Side-chain replacements in an antibody Fv directed at MT0088

The target is MT0088, an uncharacterized HTH-type transcriptional regulator from Mycobacterium tuberculosis: MESEPLYKLKAEFFKTLAHPARIRILELLVERDRSVGELLSSDVGLESSNLSQQLGVLRRAGVVAARRDGNAMIYSIAAPDIAELLAVARKVLARVLSDRVAVLEDLRAGGSAT

The starting binder is an antibody Fv: VH: QVQLQESGPGLVKPSETLSLTCTVSGFSVKLFVWHWVRQAPGKGLEWLGVIYRDGGADYNTPFTSRLTISVDTSKNQFSLKLSSVTAADTAVYYCARDIFQSFDHWGQGTLVTVSS VL: EIVLTQSPDFQSVTPKEKVTITCRASQSVGDDLHWYQQKPDQSPKLLIKHVSTLESGIPSRFSGSGSGTDFTLTINSLEAEDAATYYCQQANDLPLTFGQGTKLEIK

A model of the two together, with the target as the first chain:
Amino acid sequence: MESEPLYKLKAEFFKTLAHPARIRILELLVERDRSVGELLSSDVGLESSNLSQQLGVLRRAGVVAARRDGNAMIYSIAAPDIAELLAVARKVLARVLSDRVAVLEDLRAGGSAT
Amino acid sequence: QVQLQESGPGLVKPSETLSLTCTVSGFSVKLFVWHWVRQAPGKGLEWLGVIYRDGGADYNTPFTSRLTISVDTSKNQFSLKLSSVTAADTAVYYCARDIFQSFDHWGQGTLVTVSS
Amino acid sequence: EIVLTQSPDFQSVTPKEKVTITCRASQSVGDDLHWYQQKPDQSPKLLIKHVSTLESGIPSRFSGSGSGTDFTLTINSLEAEDAATYYCQQANDLPLTFGQGTKLEIK
């Protein structure tokens, strides 16, 4: 069987996550499971049809799951590995931004010293 | 080696239930998202529905009242049941694997004829 | 429901020619536009995913382009084995939909 190399599959996976609304949905679901209504009223800032589209993409990618609880549809992260991935991404981003903050602090300090 | 194989009766009587099974080899059925697609003779492709890893399903609008898609993890299979069939349901039926929004593996297809 | 309209429906082509097939969506599908090839009596085969990414094992004469609502599949130097029906498919919204198909025949 001819399969895609793993690095190409990783690229497709990251491309699927490369949307601000999808990242924010995942962050909210890492905190706790949420209904569609809770996600609609959140700072994700999507209308109902767009939220449904983003949840659908994430569900088909295997990063979120859905279950029925009474009349509500409840979304959750599909595995704790998703939470770990987001945490590592945050750590890397913090390091990158620390370098930029250090450059800005140097510029600010130099300007103050005149 | 990854293979998808559709199986089921090739002939179904009108008003009865069409029942098909897709047997998955090379992967556990619970690791992926699965679809059913059909093609009437000489016609284009028509998406029927999807079953998710969480066991939920979504169906194309004309089929929401007649179609059920389910998974049997013990047999490594997923299935389609389409009730109240008519001649318009005569088609080749395909199962397919969804990976990152595209269908990278398809079964060979099985023709189902609805006729008395 | 997103309607995908392909053009042309049918084309008879000479080997080595460049062939262009278009797919127009009734609303934006972002990058969730894919192309499948179906030879007679065979299952569909994924050619191009996410507009422009070739699936493994697909010859480089195939390429895809476009964005939003207008997409193109190009075969730069047609081979006899490329005689098939080609479908675009959107995966942005449920229900997932296919174009009506473009049949290529070799002269």

The site combines the target's N-terminal loop around Glu4, a helical stretch bearing Glu12 and Phe13, another bearing Gln53, Val57, Arg59 and Arg60, and a strand at Ala65 and Ala66. Binder residues are marked VH or VL, unmarked residues belong to the target, and numbering is sequential along each chain. All structures and binding effects are computed, and none is measured.

At the start, VH Tyr52 lies against both arginines, VH Asp54 forms a salt bridge with Arg59, and VH Asp98 forms one with Arg60. VL Lys49 pairs with Glu4 and Glu12.

Trial 1 puts glutamine in place of VH Tyr52, phenylalanine in place of VH Asp54, glutamate in place of VH Asp58 and isoleucine in place of VH Phe100; predicted binding is greatly diminished. No reliable pose emerges. Losing the charge beside Arg59 and the rings against the arginines and Phe13 may all contribute.

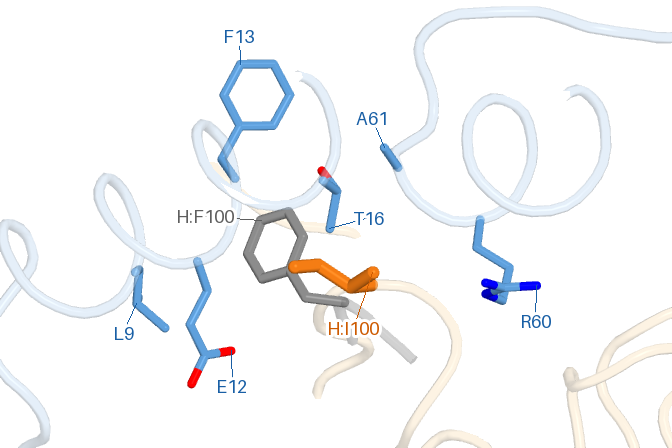
Isoleucine (new, orange) in place of VH Phe100 (old, gray), with target residues (blue) including Glu12 and Phe13. Each close-up shows one of several predicted models, with close polar atoms joined by dashes; a bond that most other predictions lack is treated as absent in the text.

Trial 2 swaps in proline for VH Arg53 and serine for VL Ala91, and the binder ends up far weaker in prediction. Both original residues hydrogen-bond with Arg60, but the new complex is too uncertain to show what becomes of those bonds.

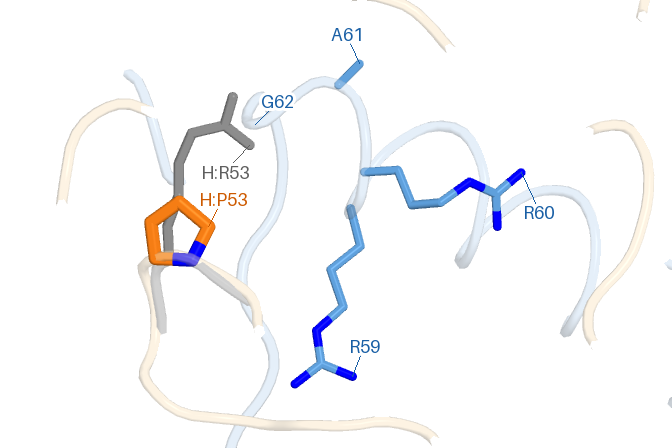
Proline in place of VH Arg53, with target Arg59 through Gly62.

In trial 3, with methionine in place of VH Gln101 and aspartate in place of VL Asn92, the modelled complex is about equally stable. Methionine extends the packing from Val57 to Arg60 and Ala61, and aspartate hydrogen-bonds to Gln53. These added contacts bring no clear benefit.

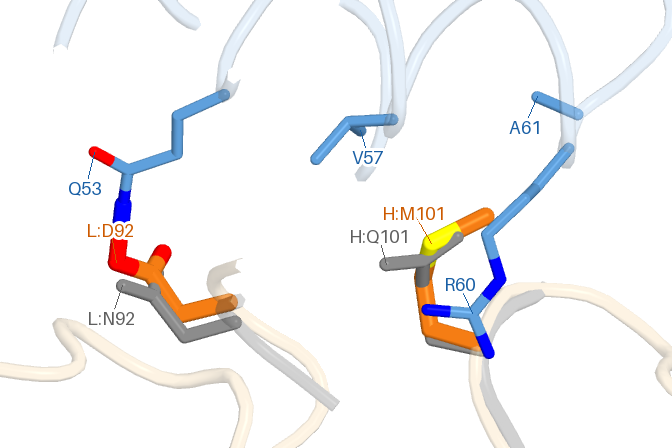
Methionine at VH 101 and aspartate at VL 92, with target Gln53, Val57, Arg60 and Ala61.

In trial 4, methionine in place of VH Gln101 and serine in place of VL Ala91 leave a weaker predicted binder. Methionine rests on Val57 and Arg60, and serine keeps the backbone bond to Arg60, so the contacts do not explain the loss. Since trial 3 tolerates methionine, serine is the likelier cause.

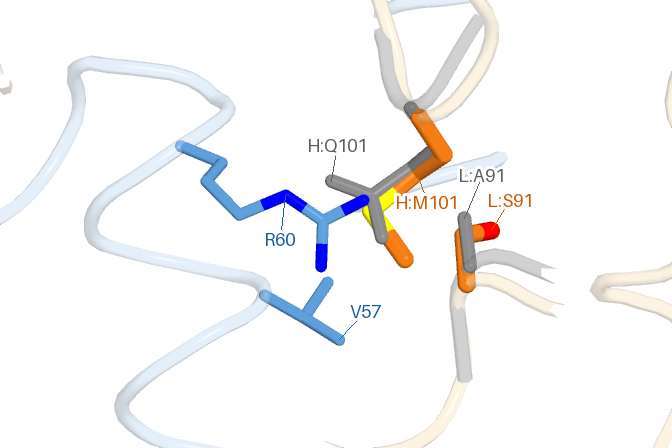
Methionine at VH 101 and serine at VL 91, with target Val57 and Arg60.

For the trial 5 variant, with leucines in place of VH Arg53 and VH Gln101, tyrosine in place of VH Ser102 and glycine in place of VL Ala91, predicted binding strength shrinks sharply. Contacts with Val57, Arg60 and Gly62 are at stake, but the pose is doubtful and no single cause can be assigned.

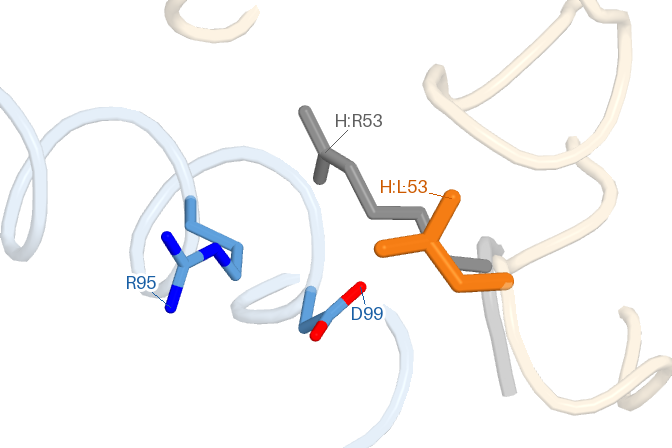
Leucine in place of VH Arg53, with target Arg95 and Asp99 and the old binder overlaid on the new pose.

Trial 6 puts proline in place of VH Arg53 and asparagine in place of VL Asp93; predicted binding is slightly diminished. Proline gives up the hydrogen bond to the Arg60 backbone, and asparagine touches Gln53 without bonding to it. Arg60 also loses VH Tyr52 and VH Asp98, perhaps partly offset by a new salt bridge from VH Asp58 to Arg59.

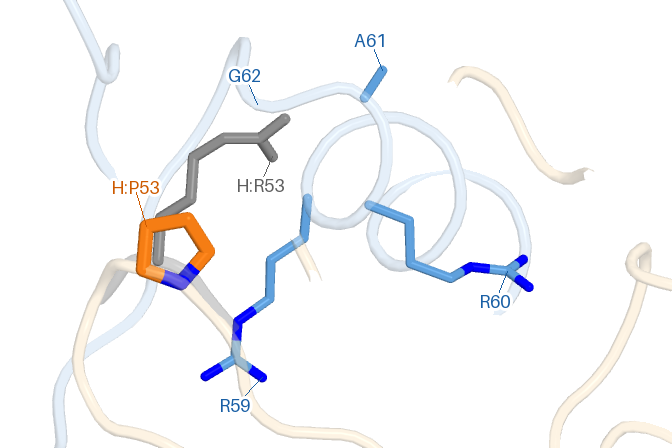
Proline in place of VH Arg53, with target Arg59 through Gly62.

Trial 7 swaps in tryptophans for VH Tyr52 and VL His50, leucine for VH Gln101 and tyrosine for VL Asp31, and the modelled binder ends up much weaker. Its placement is unresolved. The larger rings may crowd the arginines, or Glu12 and Lys15, which the original VL residues only graze.

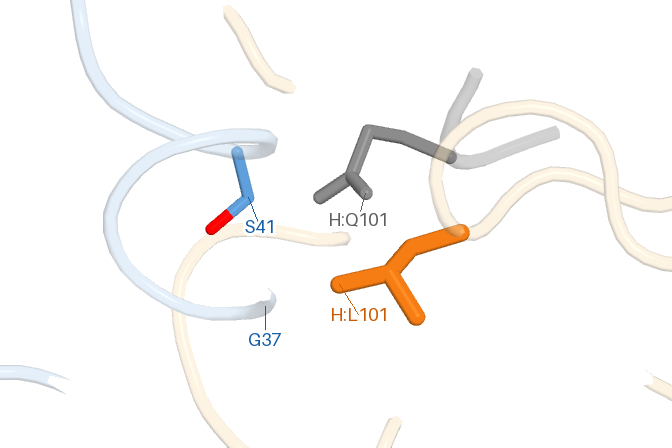
Leucine in place of VH Gln101, with target Gly37 and Ser41 and the old binder overlaid on the new pose.

In trial 8, with proline in place of VH Arg53, leucine in place of VH Gly56, alanine in place of VL Glu55 and valine in place of VL Leu96, the predicted complex is far less stable. Removing the like charge near Glu4 does not rescue the combination. Adding proline and removing glycine could distort CDR-H2, though there is no dependable structure to confirm it.

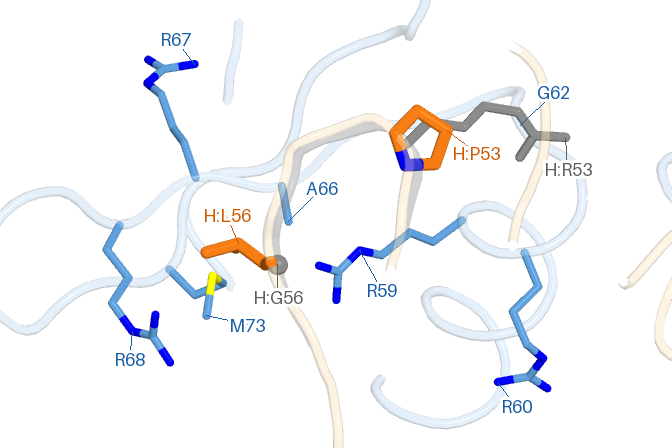
Leucine at VH 56 and proline at VH 53, with target residues including Arg59, Arg60 and Ala66.

In trial 9, threonine in place of VH Phe100 and histidine in place of VL Glu55 leave a predicted binder about as good as the start, still the best design so far. Threonine trades Phe13 packing for a hydrogen bond to Glu12, and histidine turns a like-charge approach to Glu4 into a hydrogen bond. Lost bonds from VH Arg53 to Arg60 and VL Ser56 to Glu4 may cancel the gains.

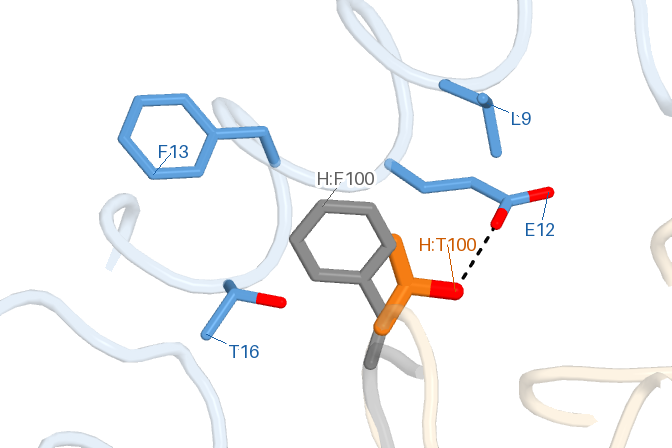
Threonine in place of VH Phe100, with target Leu9, Glu12, Phe13 and Thr16.

For the trial 10 variant, with tryptophans in place of VH Tyr52 and VH Asp54 and tyrosines in place of VH Phe100 and VL Leu54, expected binding strength falls steeply. The geometry is uncertain, but tryptophan cannot reproduce aspartate's salt bridge to Arg59 and may be too bulky beside Ala65 and Ala66.

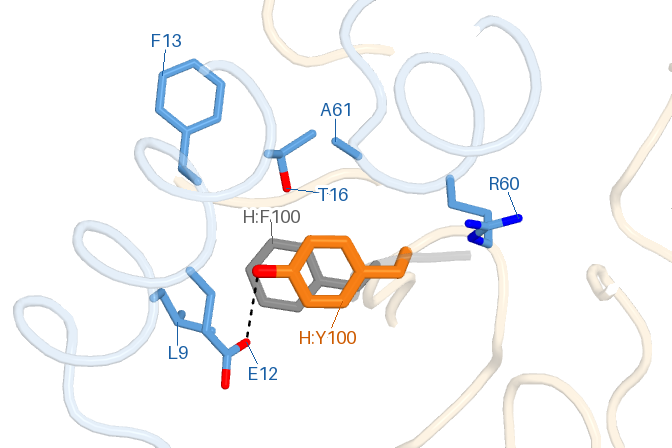
Tyrosine in place of VH Phe100, with target Glu12 and Phe13 and the old binder overlaid on the new pose.

Trial 11 puts leucine in place of VH Ile99, methionine in place of VH Gln101, aspartate in place of VL Asn92 and tyrosine in place of VL Leu96; predicted binding is enhanced. Flexible, nonpolar methionine covers Val57, Arg60 and Ala61, and aspartate bonds to Gln53, much as in the neutral trial 3. VH 99 still only brushes Leu9, whereas tyrosine turns a marginal contact with Arg60 into packing and a hydrogen bond. Tyrosine is thus a plausible contributor, although it is not tested alone. All four replacements carry forward.

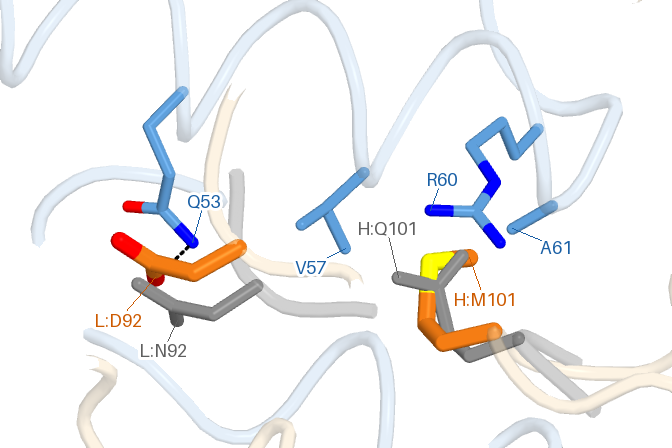
Methionine at VH 101 and aspartate at VL 92, with target Gln53, Val57, Arg60 and Ala61.

Trial 12 swaps in asparagines for VH Leu31 and VL Asp92, leucine for VH Met101 and tyrosine for VH Ser102, and the binder is predicted to bind much like the best design so far. Tyrosine gains a hydrogen bond to Glu12, VL 92 still bonds to Gln53, and VH 31 makes no lasting contact. The loss of Ala61 packing and of the VH Asp98 salt bridge may balance the gain. None of the replacements is kept.

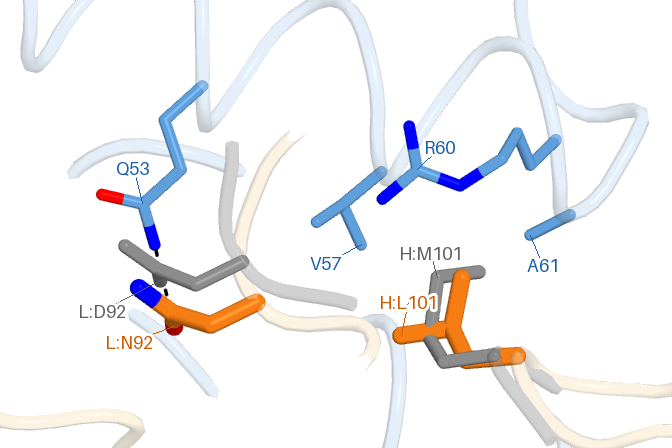
Leucine at VH 101 and asparagine at VL 92, with target Gln53, Val57, Arg60 and Ala61.

In trial 13, with isoleucine in place of VH Tyr52, lysine in place of VH Phe100, arginine in place of VL Lys49 and tyrosine in place of VL Thr53, the computed complex is much less stable. The binder cannot be placed reliably. As in trial 1, the rings facing Arg59 and Phe13 are both removed, which may cost important packing.

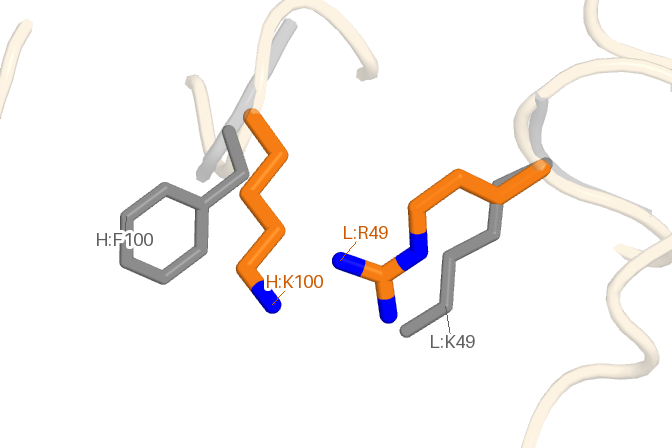
Lysine at VH 100 and arginine at VL 49, with the old binder overlaid on the new pose.

In trial 14, proline in place of VH Arg53 and asparagine in place of VL Asp93 leave a far weaker predicted binder. The arginine contacts Arg60 and Gly62 beforehand, while the aspartate has no steady partner. The same pair costs little in trial 6, and without a trustworthy pose the difference is unexplained.

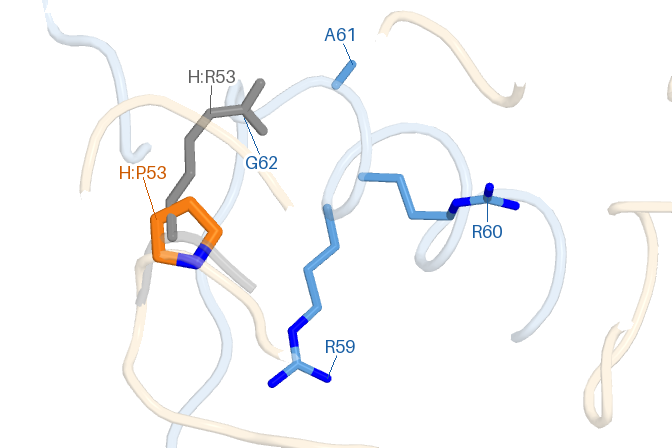
Proline in place of VH Arg53, with target Arg59 through Gly62.

For the trial 15 variant, with tyrosine in place of VH Ser102 and glycine in place of VL Ala91, predicted binding strength grows. Where serine skims Arg60, the longer tyrosine lies against Glu12 and hydrogen-bonds to it, and VL His50 gains a bond there too. Glycine keeps the backbone bond to Arg60, which gains packing from VL Leu94 but loses its bonds with VH Asp98 and VH Met101. Both replacements carry forward, though their presence in trial 5 suggests that the benefit depends on context.

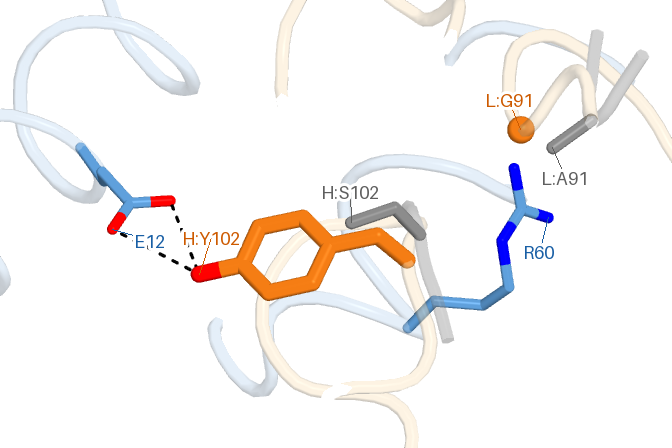
Glycine at VL 91 and tyrosine at VH 102, with target Glu12 and Arg60.

Trial 16 puts leucines in place of VH Trp34 and VH Phe103, proline in place of VH Arg53 and alanine in place of VL Val51; predicted binding is slightly enhanced. None of the new residues steadily touches the target, the arginine's contacts disappear, and VL His50 goes from bonding with Glu12 to resting against it. The contacts do not account for the gain, which may reflect loop shape or internal packing. All four replacements are kept.

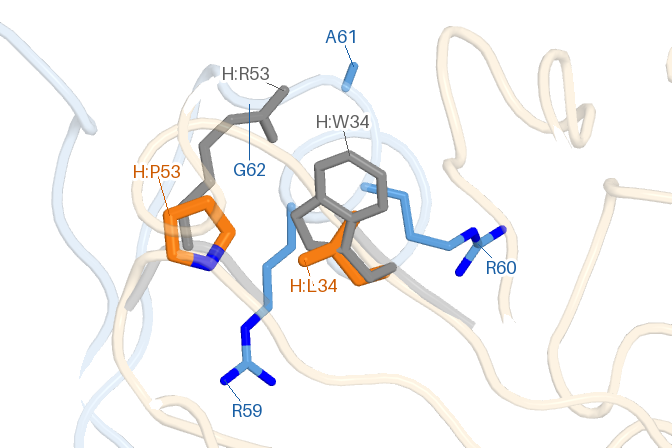
Proline at VH 53 and leucine at VH 34, with target Arg59 through Gly62.

The trial 16 design is the best overall and is predicted to bind far better than the start: VH: QVQLQESGPGLVKPSETLSLTCTVSGFSVKLFVLHWVRQAPGKGLEWLGVIYPDGGADYNTPFTSRLTISVDTSKNQFSLKLSSVTAADTAVYYCARDLFMYLDHWGQGTLVTVSS VL: EIVLTQSPDFQSVTPKEKVTITCRASQSVGDDLHWYQQKPDQSPKLLIKHASTLESGIPSRFSGSGSGTDFTLTINSLEAEDAATYYCQQGDDLPYTFGQGTKLEIK

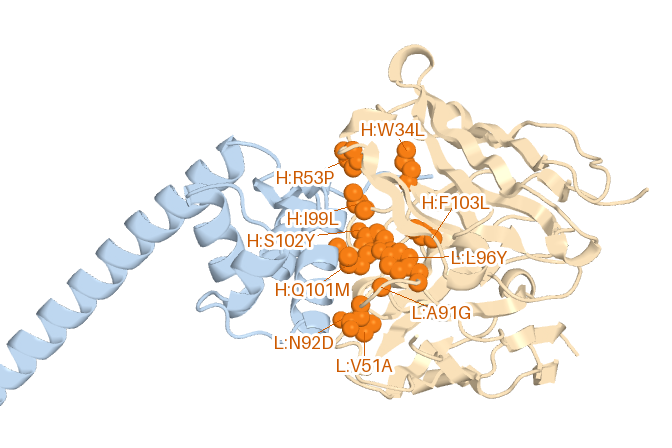
The final complex, with the target pale blue, the binder pale orange and side chains that differ from the start as orange spheres.

The predictions favor a binder that meets the two target arginines differently. Arg59 takes carboxylates at VH 54 and VH 58 and a tyrosine at VH 52. Arg60 can do without its salt bridge when enclosed by VH Val33, VL Leu94, VL Tyr96 and the backbone of VL Gly91, with nonpolar VH Met101 also covering Val57 and Ala61. Glu12 suits a positive charge at VL 49 and aromatic rings at VH 100 and VH 102, the latter with a hydroxyl, while Gln53 takes a hydrogen-bonding side chain at VL 92.

The predictions disfavor combinations that replace VH Tyr52 or VH Asp54 or put serine at VL 91, and proline at VH 53 fares poorly in most settings. Because every trial changes several residues, these preferences are firmer for the combinations than for any single replacement.